The binding site on Rpo4, a subunit of the DNA-directed RNA polymerase of Thermosphaera aggregans, poses a problem of mixed chemistry. Its helices carry both acidic and basic side chains around a few aromatic rings, while the adjoining loops expose a proline, a valine and bare backbone. A binder, here a nanobody, has to cover the nonpolar patches while finding partners for the polar groups beside them. All structures and outcomes below are computed, and none of the statements about binding rests on a measurement.

Target sequence: MSEIPLLEEKPLTNPEALNELKKVIDRLQAQGAPIPLLLTRTYDYLKRFSKIPYERVGEVKEFLRSKGLREESIIMIVNICPKTVDELRPLLELEDKTLETSVAEEISNFMSQYCVEKTGK

Starting nanobody: QVQLVESGGGLVQAGGSLRLSCAASGSILSKSNLGWYRQAPGKQRELVAAISSKGITSYADSVKGRFTISRDNAKNTVYLQMNSLKPGDTAVYYCNLYYNTDDDYDDYWGQGTQVTVSS

Co-folded model of the target and the binder:
């Protein structure tokens, strides 16, 4: 179909992939089609490992881009959702330069407001 | 049902100060992350200041040293003290209550309050 442009493949964060998979599952259910086991297992994985709600991913990505991070680092940061500098730094190994500690603290503090928290314990 | 009501906005001369307040009802504020965001015409909404349930603060670079976020859990209120205001601070300011736990997810916004800084 020439109506649909060729899409470039872009890696998705876990919340973005979860959102896309939900659309596929909803469509299959609306058609009365069975949901393949692989799809269900993939959905359960993405749901467990999505640390940031889909609705907030755009804001988080824009902040991280403003700090000059590469897309590969941004994806890892969204998926892992580091809340401390110690958790953040291993995710920055692909960066061309070492971030100053003050910038790393800004990022980890920013991320801490979005990341899922365990209730109670 | 959570309701957030902002107040304290208005017109102020550059260099002046304003204190924004956001009163919450229907929510347990002490476990929530709270924030002030702003949006100027034609721009994306941006974080101005945030304070986590544990008291960790985060500020946009453009407001560091000038703005202070605080929370009063007993009054179910979050504040933004804005000092040394600049024309570039002109925007609609929104209060946000947010928490994301393994059991629950809430993301509530107020209606916004206009802050206008004249030169």
């Amino acid at each position: 179909m020439s109506e649909i442009p060729l899409l470039e493949e872009k890696p998705l964060t876990n919340p973005e992939a979860l959102n896309e998979l939900k659309k596929v599952i909803d469509r299959l259910q609306a058609q009365g089609a069975p949901i393949p086991l692989l799809l269900t297992r993939t959905y359960d994985y993405l749901k467990r490992f999505s640390k940031i709600p889909y609705e907030r991913v755009g804001e988080v990505k824009e902040f991280l881009r403003s700090k000059g991070l590469r897309e590969e680092s941004i994806i890892m940061i969204v998926n892992i959702c580091p809340k401390t500098v110690d958790e953040l730094r291993p995710l920055l190994e692909l960066e061309d330069k070492t971030l100053e500690t003050s910038v790393a603290e800004e990022i980890s503090n920013f991320m801490s407001q979005y990341c899922v928290e365990k209730t109670g314990k | 049902q959570v309701q957030l009501v902002e107040s304290g906005g208005g017109l102020v001369q550059a260099g002046g100060s304003l204190r924004l307040s956001c009163a919450a009802s229907g929510s347990i504020l002490s476990k929530s992350n709270l924030g002030w965001y702003r949006q100027a015409p034609g721009k994306q909404r941006e974080l101005v200041a945030a304070i986590s349930s544990k008291g960790i603060t985060s500020y946009a670079d453009s407001v560091k040293g000038r703005f202070t976020i605080s929370r009063d859990n007993a009054k179910n209120t979050v504040y933004l003290q804005m000092n040394s205001l600049k024309p570039g601070d002109t925007a609609v300011y929104y209060c946000n209550l947010y928490y994301n736990t393994d059991d629950d997810y809430d993301d509530y916004w107020g209606q916004g309050t206009q802050v206008t800084v004249s030169s």

Numbering runs sequentially along each chain, with no antibody scheme applied. In the starting model, the nanobody's CDR3 lies against target Pro53, Arg56 and the stretch from Tyr114 to Thr119. Its framework reaches across the helices, touching Phe110 and forming salt bridges with Glu59, Lys67 and Glu106. Each step is compared with the template, the best design up to that point.

## Step 1: N100G

N100G, in CDR3, is strongly disfavored by the calculation. The template's Asn100 packs against target Pro53 and Val116 and makes a backbone hydrogen bond with Glu117, whereas the variant cannot be placed with confidence. Glycine could still make that bond, so lost packing or added flexibility is the likelier cause.

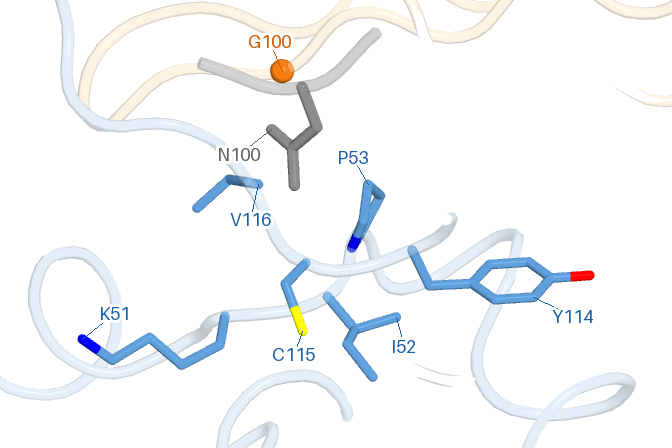
N100G near Pro53 and Val116, with the old side chain in gray, the new residue in orange and target residues in blue. These views use one predicted model apiece and draw its polar contacts as dashes; only those that persist from model to model count as bonds in the text.

## Step 2: D102E

D102E is predicted to be harmful. Asp102 of CDR3 pairs its backbone with target Glu117, rests on Lys118 and hydrogen-bonds to Thr119. The variant has no reliable pose. Charge is conserved, so the extra methylene may upset the local geometry in this template.

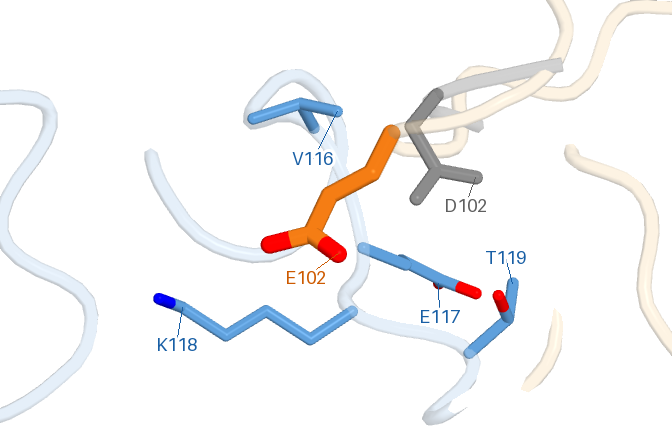
D102E beside target Glu117, Lys118 and Thr119.

## Step 3: N100M, D103Y and Y105F

Together, N100M, D103Y and Y105F are predicted to be very harmful. In the template's CDR3, Asn100 and Tyr105 both lean on target Pro53, and Asp103 hydrogen-bonds to Thr119. No dependable complex emerges, and no single substitution can be blamed.

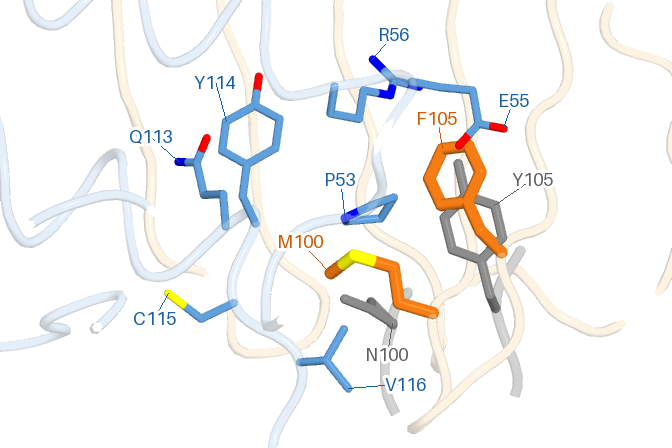
N100M and Y105F near target Pro53, Glu55, Arg56 and Val116.

## Step 4: D103N

The calculation heavily disfavors D103N. The binder's Asp103 packs against and hydrogen-bonds to target Thr119, and with asparagine the pose becomes uncertain. The side chains are almost the same shape, which suggests that the carboxylate's charge or its strength as an acceptor matters.

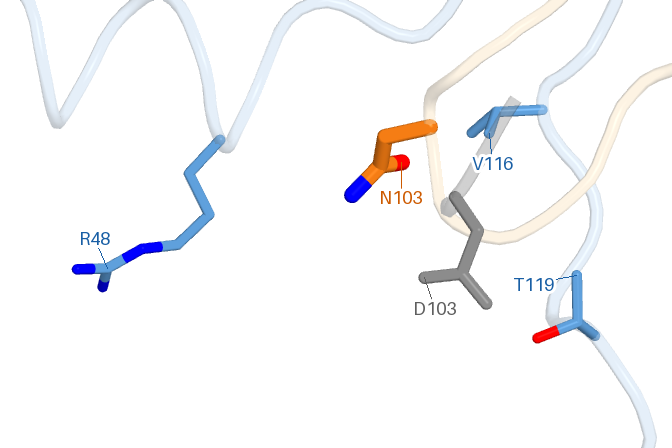
D103N, overlaid on the template's pose, with target Arg48, Val116 and Thr119.

## Step 5: Y98L

Y98L is also predicted to be very harmful. Tyr98 of CDR3 packs among target Pro53, Arg56 and Tyr114 and hydrogen-bonds to the Tyr114 backbone. Leucine offers neither a flat ring nor a hydroxyl, a plausible reason why this variant finds no convincing pose.

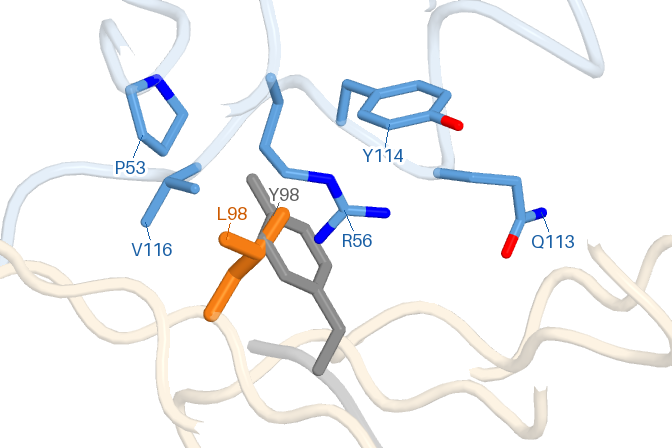
Y98L among target Pro53, Arg56 and Tyr114.

## Step 6: N100L

N100L is strongly disfavored. Leucine is close to asparagine in size and might seem a good match for target Pro53 and Val116, yet the placement is unreliable. Hydrophobicity alone appears insufficient here.

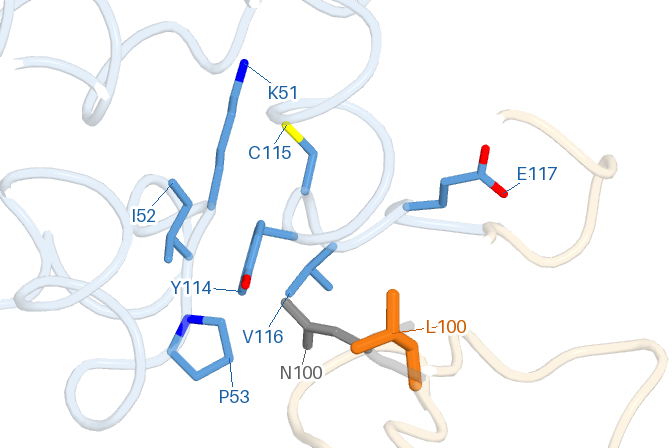
N100L near target Pro53, Val116 and Glu117.

## Step 7: Y105T

With Y105T, the predicted harm is large. Tyr105 of CDR3 lies on target Pro53, and aromatic faces pack well against proline rings. Threonine is probably too short to replace that contact, and the model loses confidence in the complex.

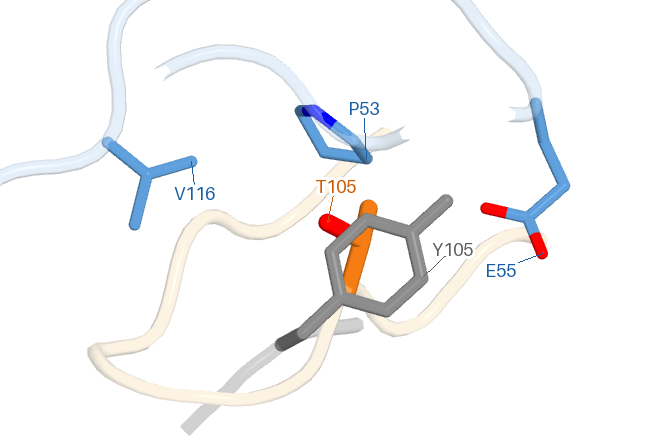
Y105T near target Pro53, Glu55 and Val116.

## Step 8: Y105P

Y105P is likewise strongly disfavored, with no trustworthy pose. Proline removes the ring that covers target Pro53 and also constrains the CDR3 backbone. Since threonine fares poorly too, the missing ring is the simpler explanation.

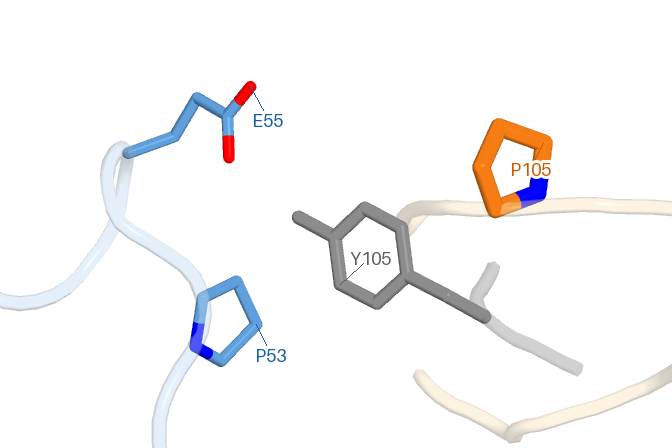
Y105P, overlaid on the template's pose, with target Pro53 and Glu55.

## Step 9: Y98R

The calculation weighs heavily against Y98R, leaving its pose unresolved. Arginine would put a positive charge beside target Arg56, where the tyrosine ring packs. Neutral leucine is disfavored as well, so losing the tyrosine may matter more than any repulsion.

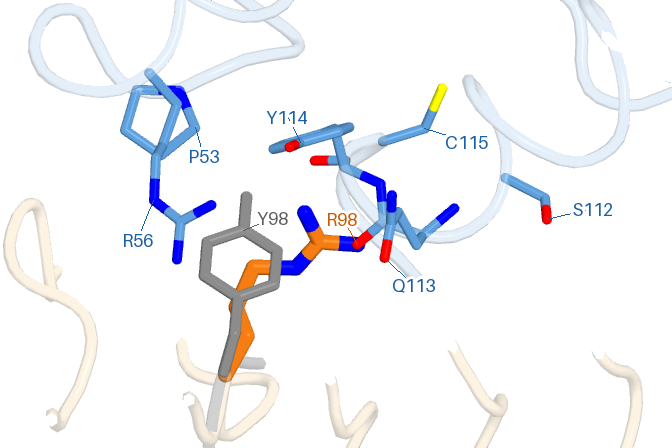
Y98R, overlaid on the template's pose, with target Pro53, Arg56 and Tyr114.

## Step 10: N100Y

N100Y is predicted to be helpful and becomes the template. Tyr100 keeps asparagine's packing on target Pro53 and Val116 and the backbone bond with Glu117, and it reaches further, to Lys51 and Ile52. The ring seems to bridge the two target loops more fully. Both asparagine and tyrosine are planar and polar at the tip, which may distinguish them from leucine.

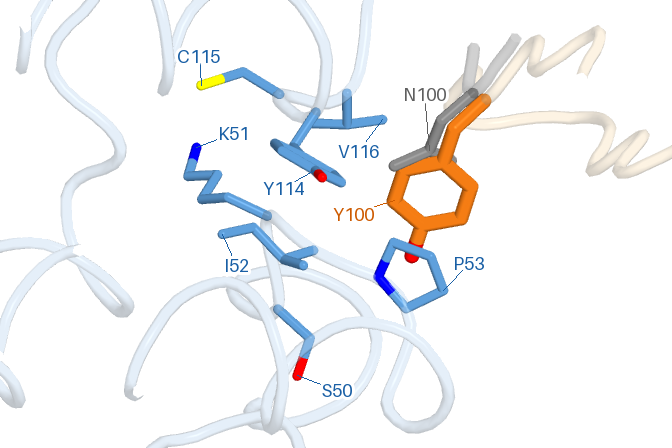
N100Y with target Lys51, Ile52, Pro53 and Val116.

## Step 11: Y99R

Y99R, in CDR3, is favored by the calculation and is carried forward. Old and new side chains both only graze target Glu117, so the contacts do not explain the gain. Longer-range attraction to that glutamate is possible, but no salt bridge is modelled.

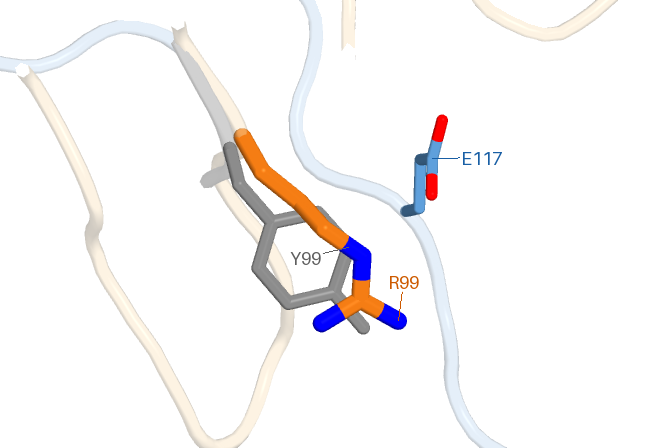
Y99R and target Glu117.

## Step 12: Y100L

Y100L is predicted to be very harmful. It gives up the ring that spans target Lys51, Ile52, Pro53 and Val116, and no firm pose remains. Leucine is thus disfavored in both backgrounds, supporting the idea that shape or polarity counts here.

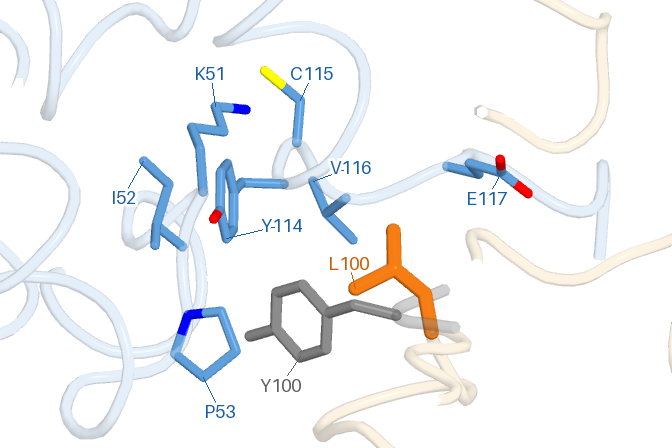
Y100L, overlaid on the template's pose, with target Lys51, Ile52, Pro53 and Val116.

## Step 13: S52N

The calculation favors S52N, which joins the template. Ser52 of CDR2 has no lasting contact, whereas Asn52 hydrogen-bonds to target Ser112 and, through its backbone, to Gln113. Nearby, the binder's Ile56 gains a backbone bond to Gln113, and Ser58 packs against that same glutamine. The longer amide probably helps seat CDR2 on the polar end of the helix.

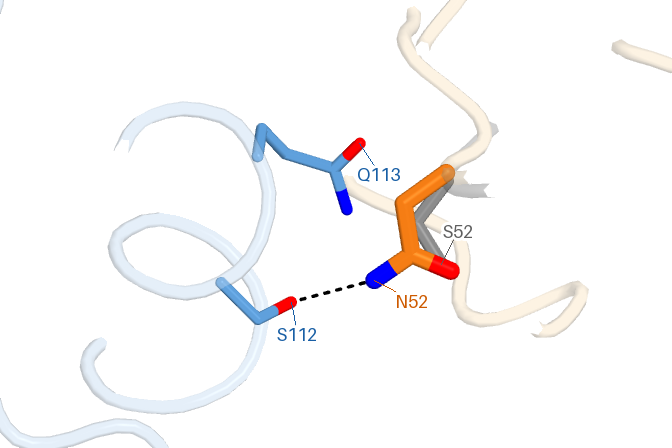
S52N beside target Ser112 and Gln113.

## Step 14: K54D

K54D is predicted to be harmless but brings no clear gain, so the template keeps lysine. Neither side chain at this CDR2 position makes steady contact with the target, consistent with a charge reversal having so little effect.

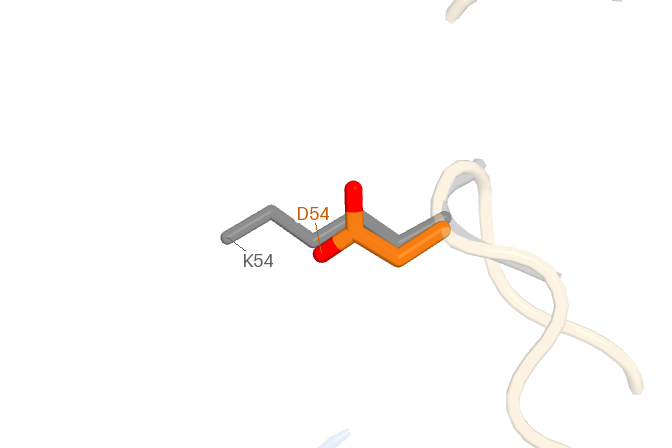
K54D, with no target residue near enough to draw.

## Step 15: S58R

S58R, in CDR2, is strongly disfavored. Arginine trades serine's contact with target Gln113 for packing on Phe63 and Phe110, and the binder's Tyr98 gains a bond to the Gln113 backbone. But framework Leu47 leaves Phe110, framework Tyr37 loses its hydrogen bond to Tyr114, and Asn52 loses its backbone bond to Gln113. The bulky side chain appears to win its contacts by displacing more useful ones.

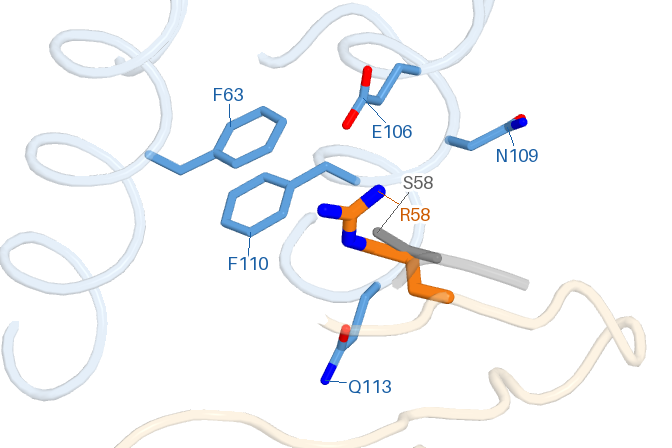
S58R near target Phe63, Phe110 and Gln113.

## Step 16: T101L

T101L is predicted to be harmful. In CDR3, Thr101 rests on target Thr119, and leucine adds packing on Glu117. The binder's Tyr100 gains contacts with Arg56 and Tyr114, and Asp102 packs on Thr119. However, Tyr98 loses its packing on Pro53 and Arg56 and its bond to the Tyr114 backbone. The loop seems to shift, and unseating Tyr98 probably outweighs the additions.

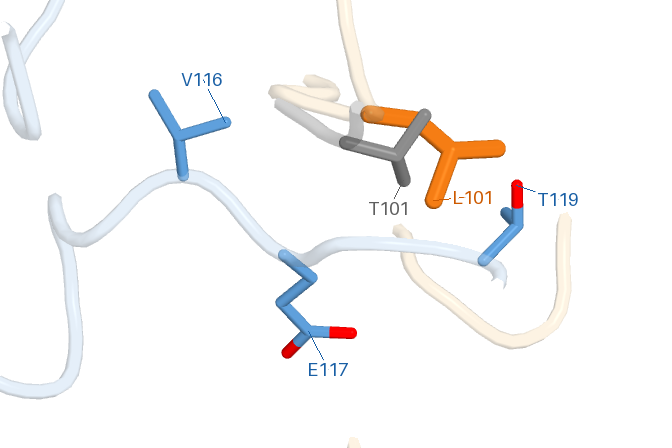
T101L beside target Val116, Glu117 and Thr119.

## Step 17: I51H, N96Q and T101E

The combination of I51H, N96Q and T101E is heavily disfavored. In the template, Ile51 of CDR2 only brushes target Gln113, while in CDR3 Asn96 hydrogen-bonds to Arg56 and Thr101 touches Thr119. Glutamate might be repelled by target Glu117, but with an uncertain pose and simultaneous changes the cause stays open.

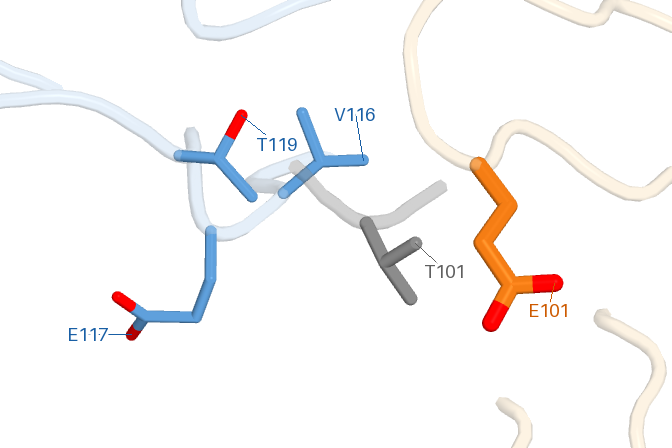
T101E near target Val116, Glu117 and Thr119.

## Step 18: N52G

For N52G the calculation predicts substantial harm, and the complex is no longer well defined. Glycine removes the amide that reaches target Ser112 and may also loosen CDR2 near Gln113. The earlier serine supports a pose without bonding to Ser112, so flexibility may be part of the cost.

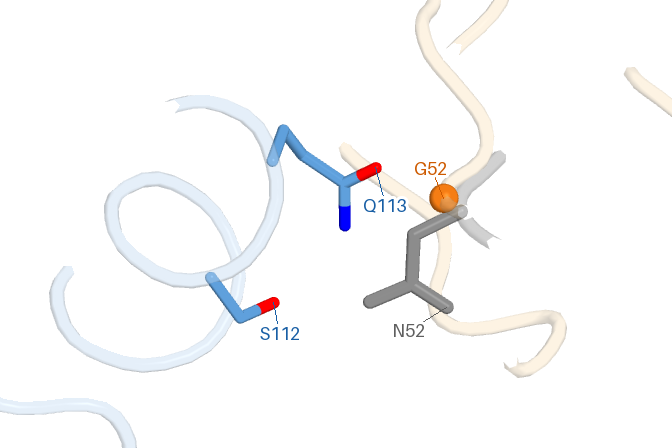
N52G beside target Ser112 and Gln113.

## Step 19: L29F, K54D and D102E

L29F, K54D and D102E are jointly favored and make the new template. Positions 29 in CDR1 and 54 in CDR2 have no steady target contact before or after. The binder's Glu102 keeps the backbone bond with target Glu117 and the packing on Lys118 but loses the bond to the Thr119 backbone, and Ser58 comes off Gln113. These contacts do not account for the gain. K54D alone is neutral and D102E is harmful in the starting design, so context may matter, and none of the three can take the credit.

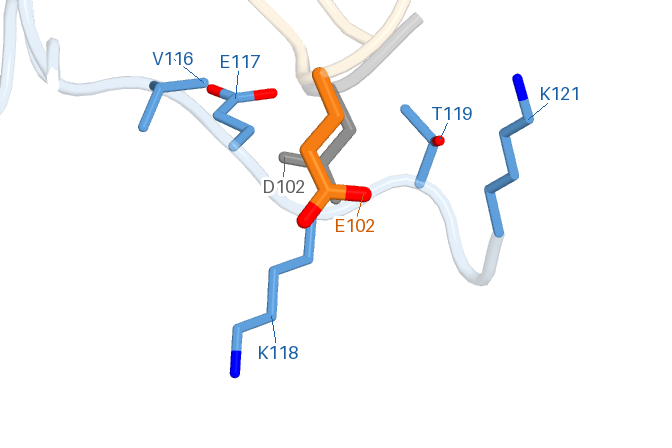
D102E with target Glu117, Lys118, Thr119 and Lys121.

## The resulting design

The best design of the run carries L29F, S52N, K54D, Y99R, N100Y and D102E. The calculation favors it by a wide margin over the start and models its interface with confidence.

Final nanobody: QVQLVESGGGLVQAGGSLRLSCAASGSIFSKSNLGWYRQAPGKQRELVAAINSDGITSYADSVKGRFTISRDNAKNTVYLQMNSLKPGDTAVYYCNLYRYTEDDYDDYWGQGTQVTVSS

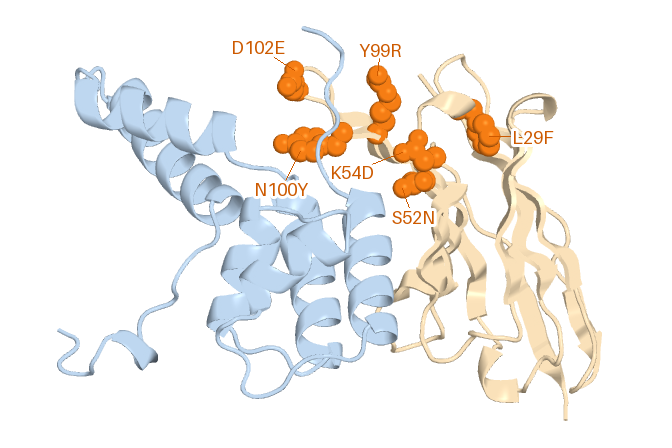
The final complex, with the target in pale blue, the binder in pale orange and side chains that differ from the start as orange spheres.

## What this target wants

The predictions favor aromatic rings around target Pro53. The binder's Tyr98 fits against Arg56 and Tyr114, Tyr100 bridges to Val116 and reaches Lys51 and Ile52, and Tyr105 covers the proline. Every nonaromatic replacement for these tyrosines is disfavored.

Beyond that cluster, the preference is for well-placed polar groups. Binder positions 100 and 102 pair their backbones with target Glu117, aspartate at 103 bonds to Thr119, and asparagine at 52 engages Ser112 and Gln113. Arginine is favored over tyrosine at 99, for reasons that remain unclear, and position 54 tolerates either charge.

The final model also retains the binder's Tyr37, Asn96 and Asp107 around target Arg56, Leu47 on Phe110, and salt bridges from Asp61 to Lys67 and Lys64 to Glu106, though none is tested alone.

The calculations argue against glycine at binder positions 52 and 100, against neutralizing Asp103, and against extra bulk at 58 or 101, where new contacts come at the expense of established ones.